Designing a minibinder for a putative bacterial aldolase

Our target is a putative 4-hydroxy-4-methyl-2-oxoglutarate aldolase from Gammaproteobacteria, possibly just one domain of it. The site spans two helical stretches and a neighbouring loop.

Here is the target sequence: MMNNAVLLSTETISLLKKLGAATVYEAQGAFGALDSGIKPLSPDMKMVGPAFTLDMRPGDNLLLHYALLHANPGDVLVVDCKGFMEAGVWGDVLTTQAMTLELAGILVNGAVRDAQTIIDLQFPTFARGLSIKGTSKLQPGEINVPVAIGGCVIHPGDIVIGDRDGVVIVPPATLEIAIAHSIAREEKRNLN

And here is our starting binder, 83 residues long: DEEIRRLYEELKRIIEERFEEVLENPDFSDEEREDLDDLMDFMAIFLFRVRKGKLPEEIAEKVKKKYRKVLEKYGLEDLLDEV

Structure prediction before any mutation:
């Protein structure tokens, strides 16, 4: 449970980015979309990867530092700050660390900062918005537990697919079916 | 690059130990918290160096001066050679 060792192939990642969040959402039965308040920092950001979840205290980012030691290459950090917007819990320093560790992106139910630097670094970052306000580093939390974000319960290892249109969550057990249905949907669209 | 990986894993292990002690110990001192903060800051610098290559000499000397004591305290002084 603490180790999300399921790796997506480069081909699967590329395919999911091409299909896109909206197509996969519809193809899996119109469920698993996060609410519209979670958006990428720039419209060309795309992310695909298994969720590494964080149940974090509002205004505190100690757990993010700890999570970076445990996340695997290809993971998407899924951070529940309980929607608190008055602290930017993620910025350019943590982004640089995440890129060195080959993480696929981050999703924050809360606020981030250093947006232009993150955009220039091209690290996929999804959040409710921006805040320049600082954080504390005092409070524990839990990694790799289910979190409730944007109207979805996200389990560790769930596949996160994010793009300009939004974020969809796909259970790993049904990923192959969701892909097959997405392809069929795209083929029907192209015949027209 | 095997040496860089070994040094990363050693630093990571020490930070993890300090982190778990901090989280589980209600009597955590200001000094112990400051050490954890310094080690996490150094990890950020080390990962930047891994991504971008060795730091410019002037910056590297400032980093070595700032972090030598905490790295030596935890047996991590070999990391200073890689900045």
């Amino acid at each position: 449970m603490m180790n999300n060792a399921v790796l997506l192939s480069t081909e699967t990642i590329s395919l999911l980015k091409k299909l896109g969040a909206a197509t996969v959402y519809e193809a899996q039965g119109a469920f698993g979309a996060l609410d519209s308040g979670i958006k990428p920092l720039s419209p060309d950001m795309k992310m695909v990867g298994p969720a590494f979840t964080l149940d974090m205290r509002p205004g505190d980012n100690l757990l993010l530092h700890y999570a970076l030691l445990h996340a695997n290459p290809g993971d998407v950090l899924v951070v529940d700050c309980k929607g608190f917007m008055e602290a930017g819990v993620w910025g350019d320093v943590l982004t640089t660390q995440a890129m060195t560790l080959e993480l696929a992106g981050i999703l924050v139910n809360g606020a981030v900062r250093d947006a232009q630097t993150i955009i220039d670094l091209q690290f996929p970052t999804f959040a409710r918005g921006l805040s320049i306000k600082g954080t504390s580093k005092l409070q524990p939390g839990e990694i790799n537990v289910p979190v409730a974000i944007g109207g979805c319960v996200i389990h560790p290892g769930d596949i996160v697919i994010g793009d300009r249109d939004g974020v969809v969550i796909v259970p790993p057990a049904t990923l192959e079916i969701a892909i097959a249905h997405s392809i069929a949907r795209e083929e029907k669209r192209n015949l027209n | 690059d095997e040496e860089i990986r070994r040094l990363y894993e050693e630093l990571k292990r020490i930070i993890e130990e300090r982190f778990e002690e901090v989280l589980e110990n209600p009597d955590f001192s200001d000094e112990e918290r400051e050490d954890l903060d310094d080690l996490m800051d150094f990890m950020a610098i080390f990962l930047f160096r891994v991504r971008k290559g060795k730091l410019p000499e002037e910056i590297a000397e400032k980093v070595k001066k700032k972090y030598r004591k905490v790295l030596e305290k935890y047996g991590l002084e070999d990391l200073l050679d890689e900045v």

On the target, one stretch presents Leu62, His65, Tyr66, Leu69 and His70, the other runs through Thr96, Gln97, Met99, Thr100 and Leu101, and the loop supplies Pro140. The binder meets this surface with its first two helices. A script chooses the edits, and each new design is built on and compared with the best so far, which we will call the working design. Every structure and every effect on binding here is computed, with nothing measured in a laboratory.

We begin by changing binder phenylalanine 19 to glycine and alanine 44 to glutamate, and computed binding goes down. Originally, Phe19 in the first helix rests against target Leu62 and Tyr66, while Ala44 in the second meets target Gln97. The edited binder cannot be placed reliably. Losing a hydrophobic side chain or adding a charge could each be costly, and we cannot separate the two.

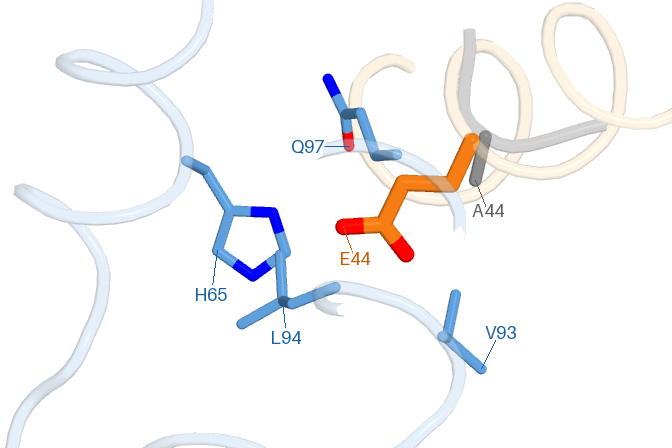
Binder alanine 44 to glutamate near target His65, Val93, Leu94 and Gln97, with the old side chain gray, the new one orange and target residues blue. These views use one predicted model apiece and draw its polar contacts as dashes; the discussion ignores those that don't recur across predictions.

Changing phenylalanine 19 to tryptophan and alanine 44 to tyrosine gives a poorer predicted binder. Both edits add bulk where the binder already touches the target. Crowding is plausible, but the modelled complex is too uncertain to show it.

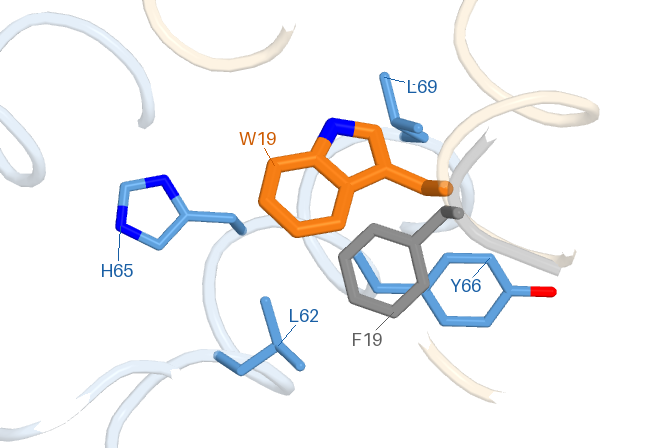
Binder phenylalanine 19 to tryptophan, with target Leu62, His65, Tyr66 and Leu69.

Next comes glutamate 16 to glutamine, which is predicted to be harmful. Glu16, in the binder's first helix, hydrogen-bonds to target His70, whereas the glutamine version finds no dependable placement. Perhaps a neutral amide is a weaker partner for histidine and offers little hydrophobic surface in return.

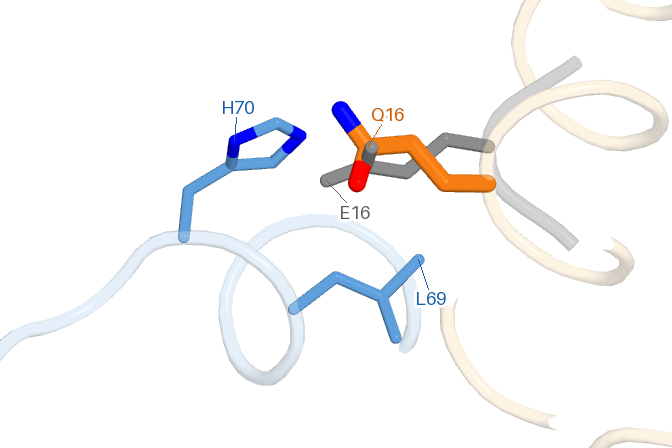
Binder glutamate 16 to glutamine, beside target Leu69 and His70.

Valine 22 to leucine is predicted to be harmless, with no real gain. This first-helix valine has no consistent contact, and leucine only grazes target Leu62. Elsewhere, binder Arg33 gains a hydrogen bond to the backbone of target Leu138, while binder Leu47 and Val50 lose their packing against target Thr100. These changes may cancel, and we keep the valine.

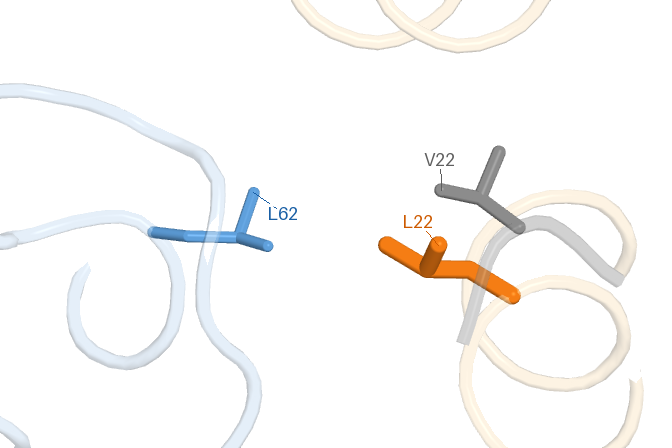
Binder valine 22 to leucine, near target Leu62.

With phenylalanine 19 to tyrosine and arginine 51 to tyrosine, computed binding goes down. The first edit adds a hydroxyl to the ring that meets target Leu62 and Tyr66. The second replaces a flexible, charged side chain in the second helix that lies against target Met99. With no trustworthy complex, we cannot say which matters more.

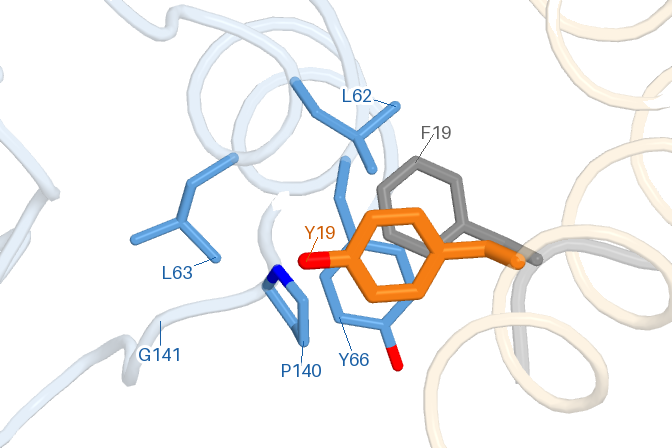
Binder phenylalanine 19 to tyrosine, with target Leu62, Leu63, Tyr66 and Pro140.

Now take glutamate 16 to isoleucine, which gives a far better predicted binder. The hydrogen bond to target His70 gives way to packing against both His70 and Leu69. Binder Glu20, already hydrogen-bonded to target Tyr66, now also nestles against it. Since glutamine did not help, removing the charge seems insufficient, and the likelier benefit is a branched hydrocarbon covering a leucine and a histidine ring. This becomes the working design.

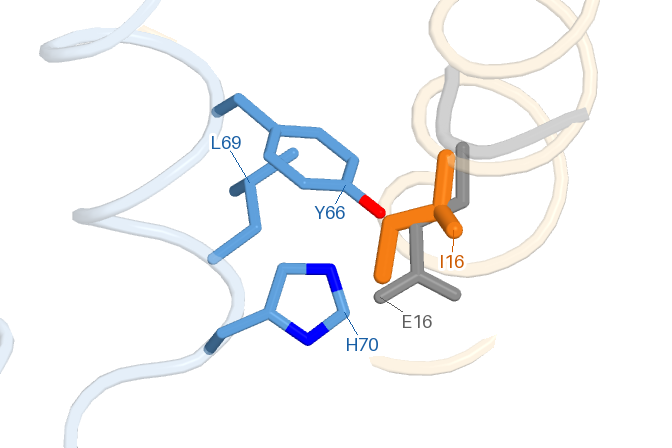
Binder glutamate 16 to isoleucine, with target Tyr66, Leu69 and His70.

On that background, arginine 51 to tryptophan is predicted to be very damaging. Tryptophan keeps the contact with target Met99 and reaches target Thr96 and Leu121 as well. However, binder Leu47 loses its backbone hydrogen bond to target Thr100 and its contact with target Leu101. The large ring may win its own contacts at the expense of more valuable ones a helical turn away.

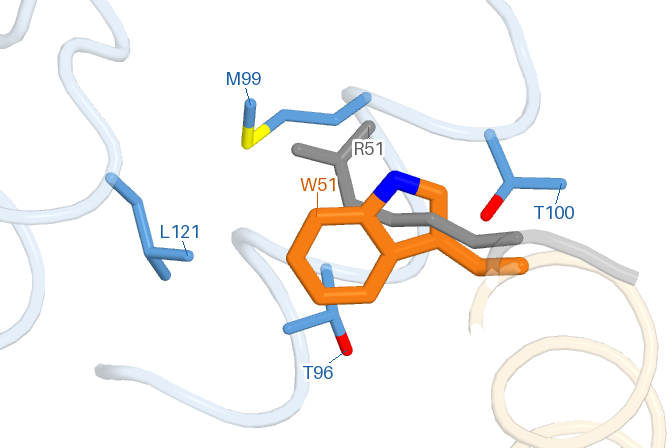
Binder arginine 51 to tryptophan, among target Thr96, Met99, Thr100 and Leu121.

Proline 26 to glycine, in a binder loop, is predicted to be harmful. Neither residue makes lasting contact with the target, yet the binder sits differently. Local contacts do not explain this, although trading rigid proline for flexible glycine might loosen the loop that positions the helices.

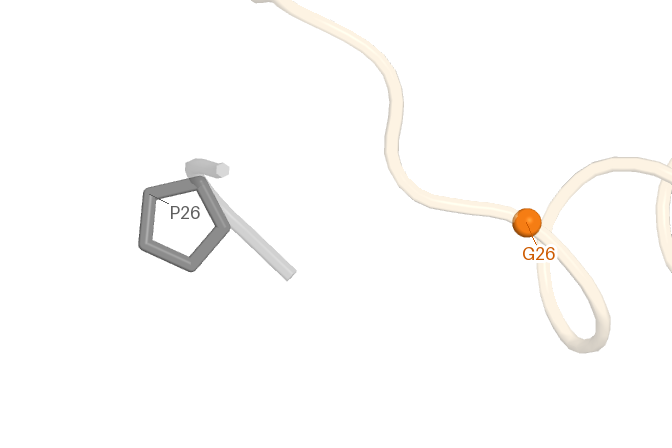
Binder proline 26 to glycine, with the old binder laid onto the new pose and no target residue near enough to draw.

Alanine 44 to phenylalanine is predicted to be tolerated, leaving binding about level. Where alanine touches target Gln97, the ring also reaches Thr100 and Leu101, and the binder shifts. Binder Phe19 and Met40 pick up target Leu69, and binder Leu23 picks up target Leu62. Meanwhile binder Tyr8 leaves target Leu101, and binder Leu47 loses target Gln97 and its backbone hydrogen bond to Thr100. It looks like an even trade, and alanine stays.

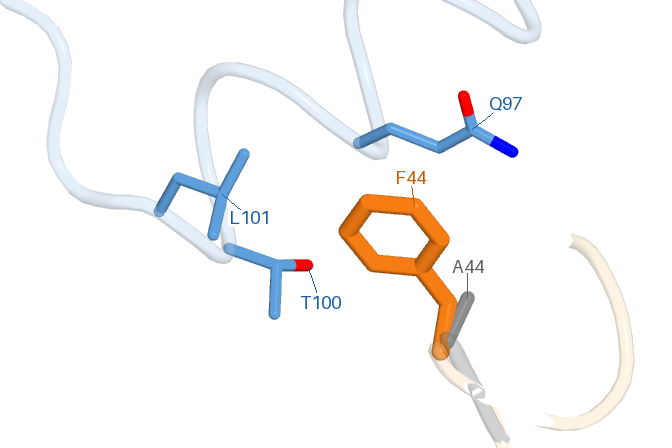
Binder alanine 44 to phenylalanine near target Gln97, Thr100 and Leu101, with the old binder laid onto the new pose.

When we change aspartate 41 to glutamate, computed binding goes down sharply. Asp41, in the binder's second helix, has no stable target contact, and the edit merely lengthens it by one methylene. Even so, the binder no longer docks convincingly. The contacts offer no explanation.

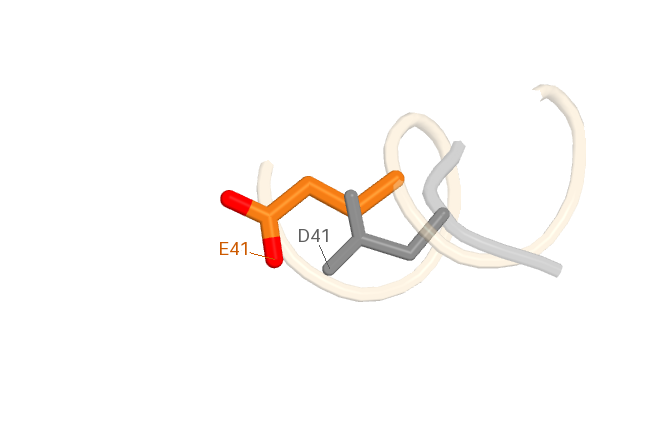
Binder aspartate 41 to glutamate, with no target residue near enough to draw.

Methionine 40 to glutamine, together with alanine 44 to phenylalanine, makes a much poorer predicted binder. In the working design these second-helix residues meet target His65 and Gln97 respectively, and afterwards the placement is uncertain. Because Phe44 alone was tolerated, suspicion falls on swapping hydrophobic methionine for a polar amide, or on the combination.

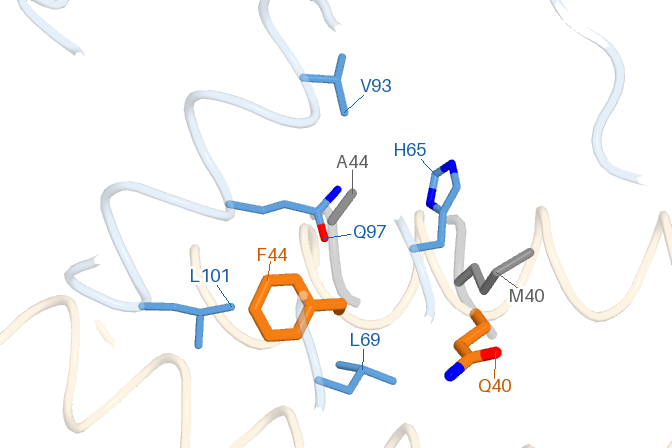
Binder methionine 40 to glutamine and alanine 44 to phenylalanine, laid onto the earlier pose, with target His65, Leu69, Val93, Gln97 and Leu101.

The next design pairs glutamate 20 to histidine with leucine 47 to glutamate, and is predicted to be highly damaging. Binder Glu20 had hydrogen-bonded to target Tyr66, and binder Leu47 had fitted among target Gln97, Thr100 and Leu101. No credible arrangement emerges. Burying a carboxylate in place of leucine would probably be expensive, but either edit could be responsible.

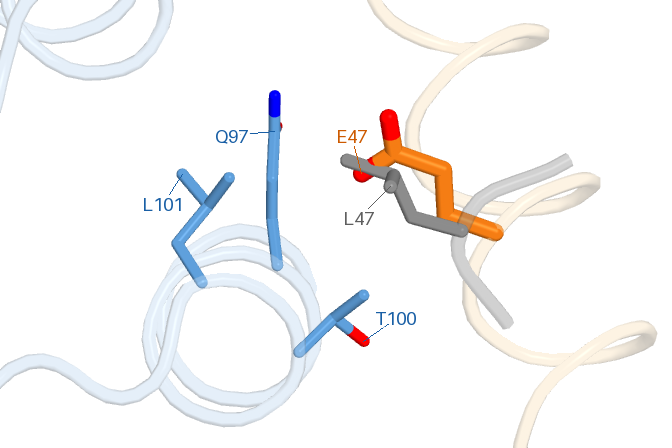
Binder leucine 47 to glutamate, with target Gln97, Thr100 and Leu101.

Tyrosine 8 to methionine with glutamate 20 to threonine sends computed binding down a long way. These first-helix positions had touched target Leu101 and Tyr66 respectively. Threonine may be too short to keep the hydrogen bond to Tyr66, though we have neither a reliable structure nor a single edit to check that.

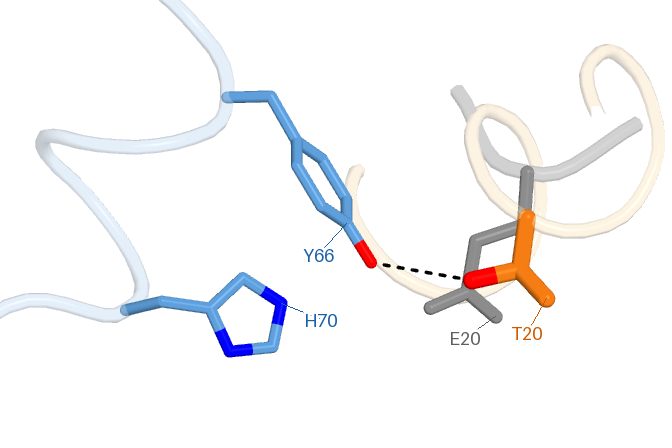
Binder glutamate 20 to threonine, near target Tyr66 and His70.

Arginine 51 to glutamine is predicted to be very harmful. Arginine lay along target Met99, and with glutamine the binder's position is unresolved. As tryptophan also fared badly, arginine's combination of reach, flexibility and positive charge may be what suits this spot.

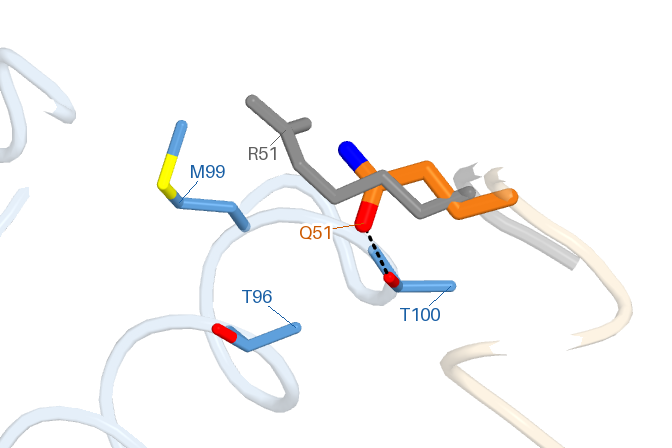
Binder arginine 51 to glutamine, with target Thr96, Met99 and Thr100.

Changing leucine 23 to glutamate and alanine 44 to tryptophan yields a far poorer predicted binder. Leu23, late in the binder's first helix, had covered target Tyr66 and Pro140, while Ala44 met target Gln97. The new contacts cannot be trusted. A charge may be unwelcome against those rings, tryptophan may be too large, or both.

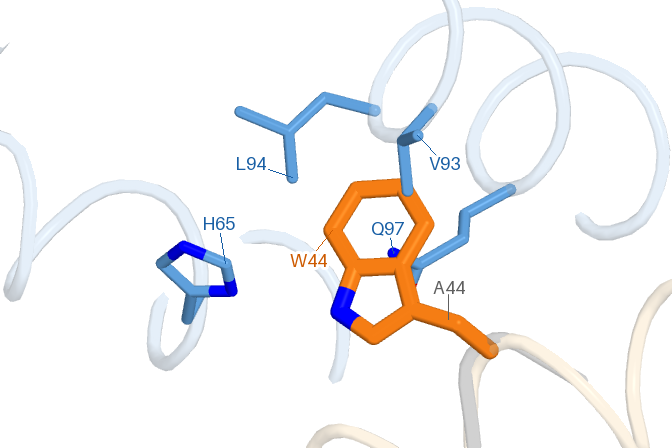
Binder alanine 44 to tryptophan, laid onto the earlier pose, with target His65, Val93, Leu94 and Gln97.

With leucine 23 to phenylalanine and phenylalanine 48 to alanine, computed binding goes up. Binder Phe23 retains target Tyr66 and Pro140 and extends to Leu62 and Leu63. In the second helix, position 48 gives up target Thr96, and elsewhere binder Tyr8 loses target Leu101. Fuller coverage of the hydrophobic patch plausibly outweighs those losses, but neither edit was tested alone. Both join Ile16 in the working design.

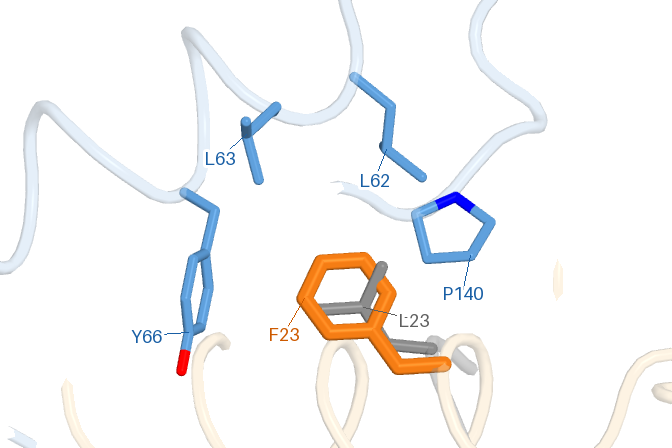
Binder leucine 23 to phenylalanine, among target Leu62, Leu63, Tyr66 and Pro140.

Phenylalanine 19 to leucine is predicted to be advantageous. In the working design the ring touches target Leu62, His65, Tyr66 and Leu69, and leucine keeps only Leu62 and Tyr66. Contacts alone therefore do not explain the gain. Perhaps the smaller side chain fits more comfortably beside the binder's new Phe23, one turn along. We carry Leu19 forward.

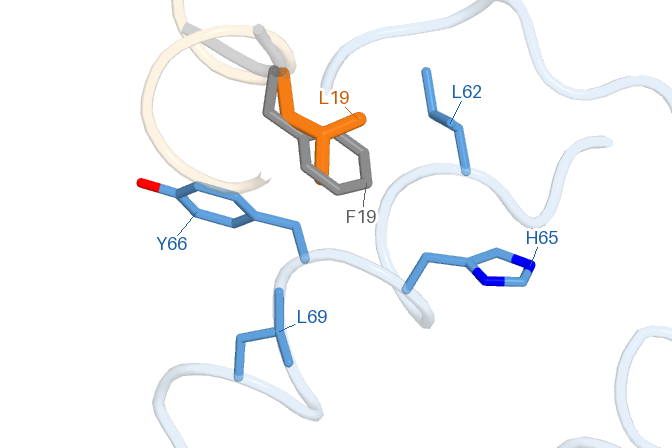
Binder phenylalanine 19 to leucine, with target Leu62, His65, Tyr66 and Leu69.

Isoleucine 15 to leucine, along with phenylalanine 28 to proline, gives a better predicted binder. Binder position 15 touches target Leu69 before and after, and loop position 28 has no persistent contact in either form, so the contacts leave the cause open. Leucine generally suits a helix better than isoleucine, and proline might stiffen the loop, but we cannot credit either separately. Both are kept.

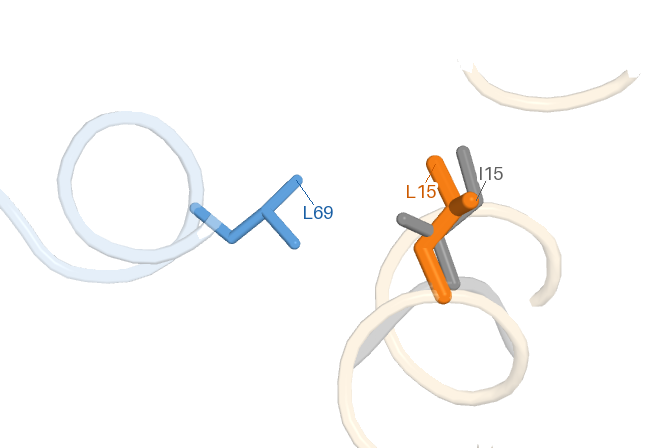
Binder isoleucine 15 to leucine, beside target Leu69.

That design is the best overall, a far better predicted binder than the start, with a confidently modelled interface. It carries Leu15, Ile16, Leu19, Phe23, Pro28 and Ala48.

Here is its sequence: DEEIRRLYEELKRILIERLEEVFENPDPSDEEREDLDDLMDFMAIFLARVRKGKLPEEIAEKVKKKYRKVLEKYGLEDLLDEV

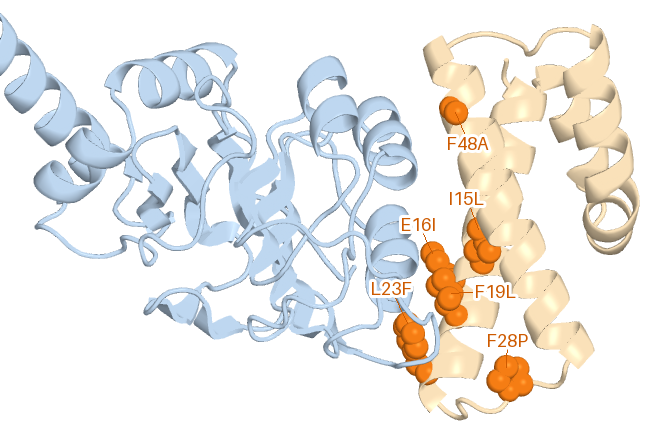
The whole final complex, with the target pale blue, the binder pale orange and side chains that differ from the start as orange spheres.

So what does this target want? Along the binder's first helix, the predictions favor a hydrophobic face. Leu15 and Ile16 join Lys12 against target Leu69, and Ile16, the clearest single gain, also covers target His70. Leucine at binder position 19, with phenylalanine at 23, suits the patch formed by target Leu62, Leu63, Tyr66 and Pro140. Binder Glu20 adds a hydrogen bond to target Tyr66.

On the second helix, they favor keeping Met40 against target Leu62 and His65, Leu47 against target Gln97, Thr100 and Leu101, Val50 against target Thr100, and Arg51 along target Met99. Alanine is enough at binder position 44, and the ring at 48 appears dispensable, at least alongside Phe23.

They argue against glutamine at binder position 16, against tryptophan or glutamine at 51 and, less certainly because the edits were paired, against polar or charged replacements at 23, 40 and 47. They also favor leaving binder Pro26 and Asp41 alone, even though neither steadily touches the target. Added bulk deserves caution, since a side chain that touches more of this surface can still lower predicted binding.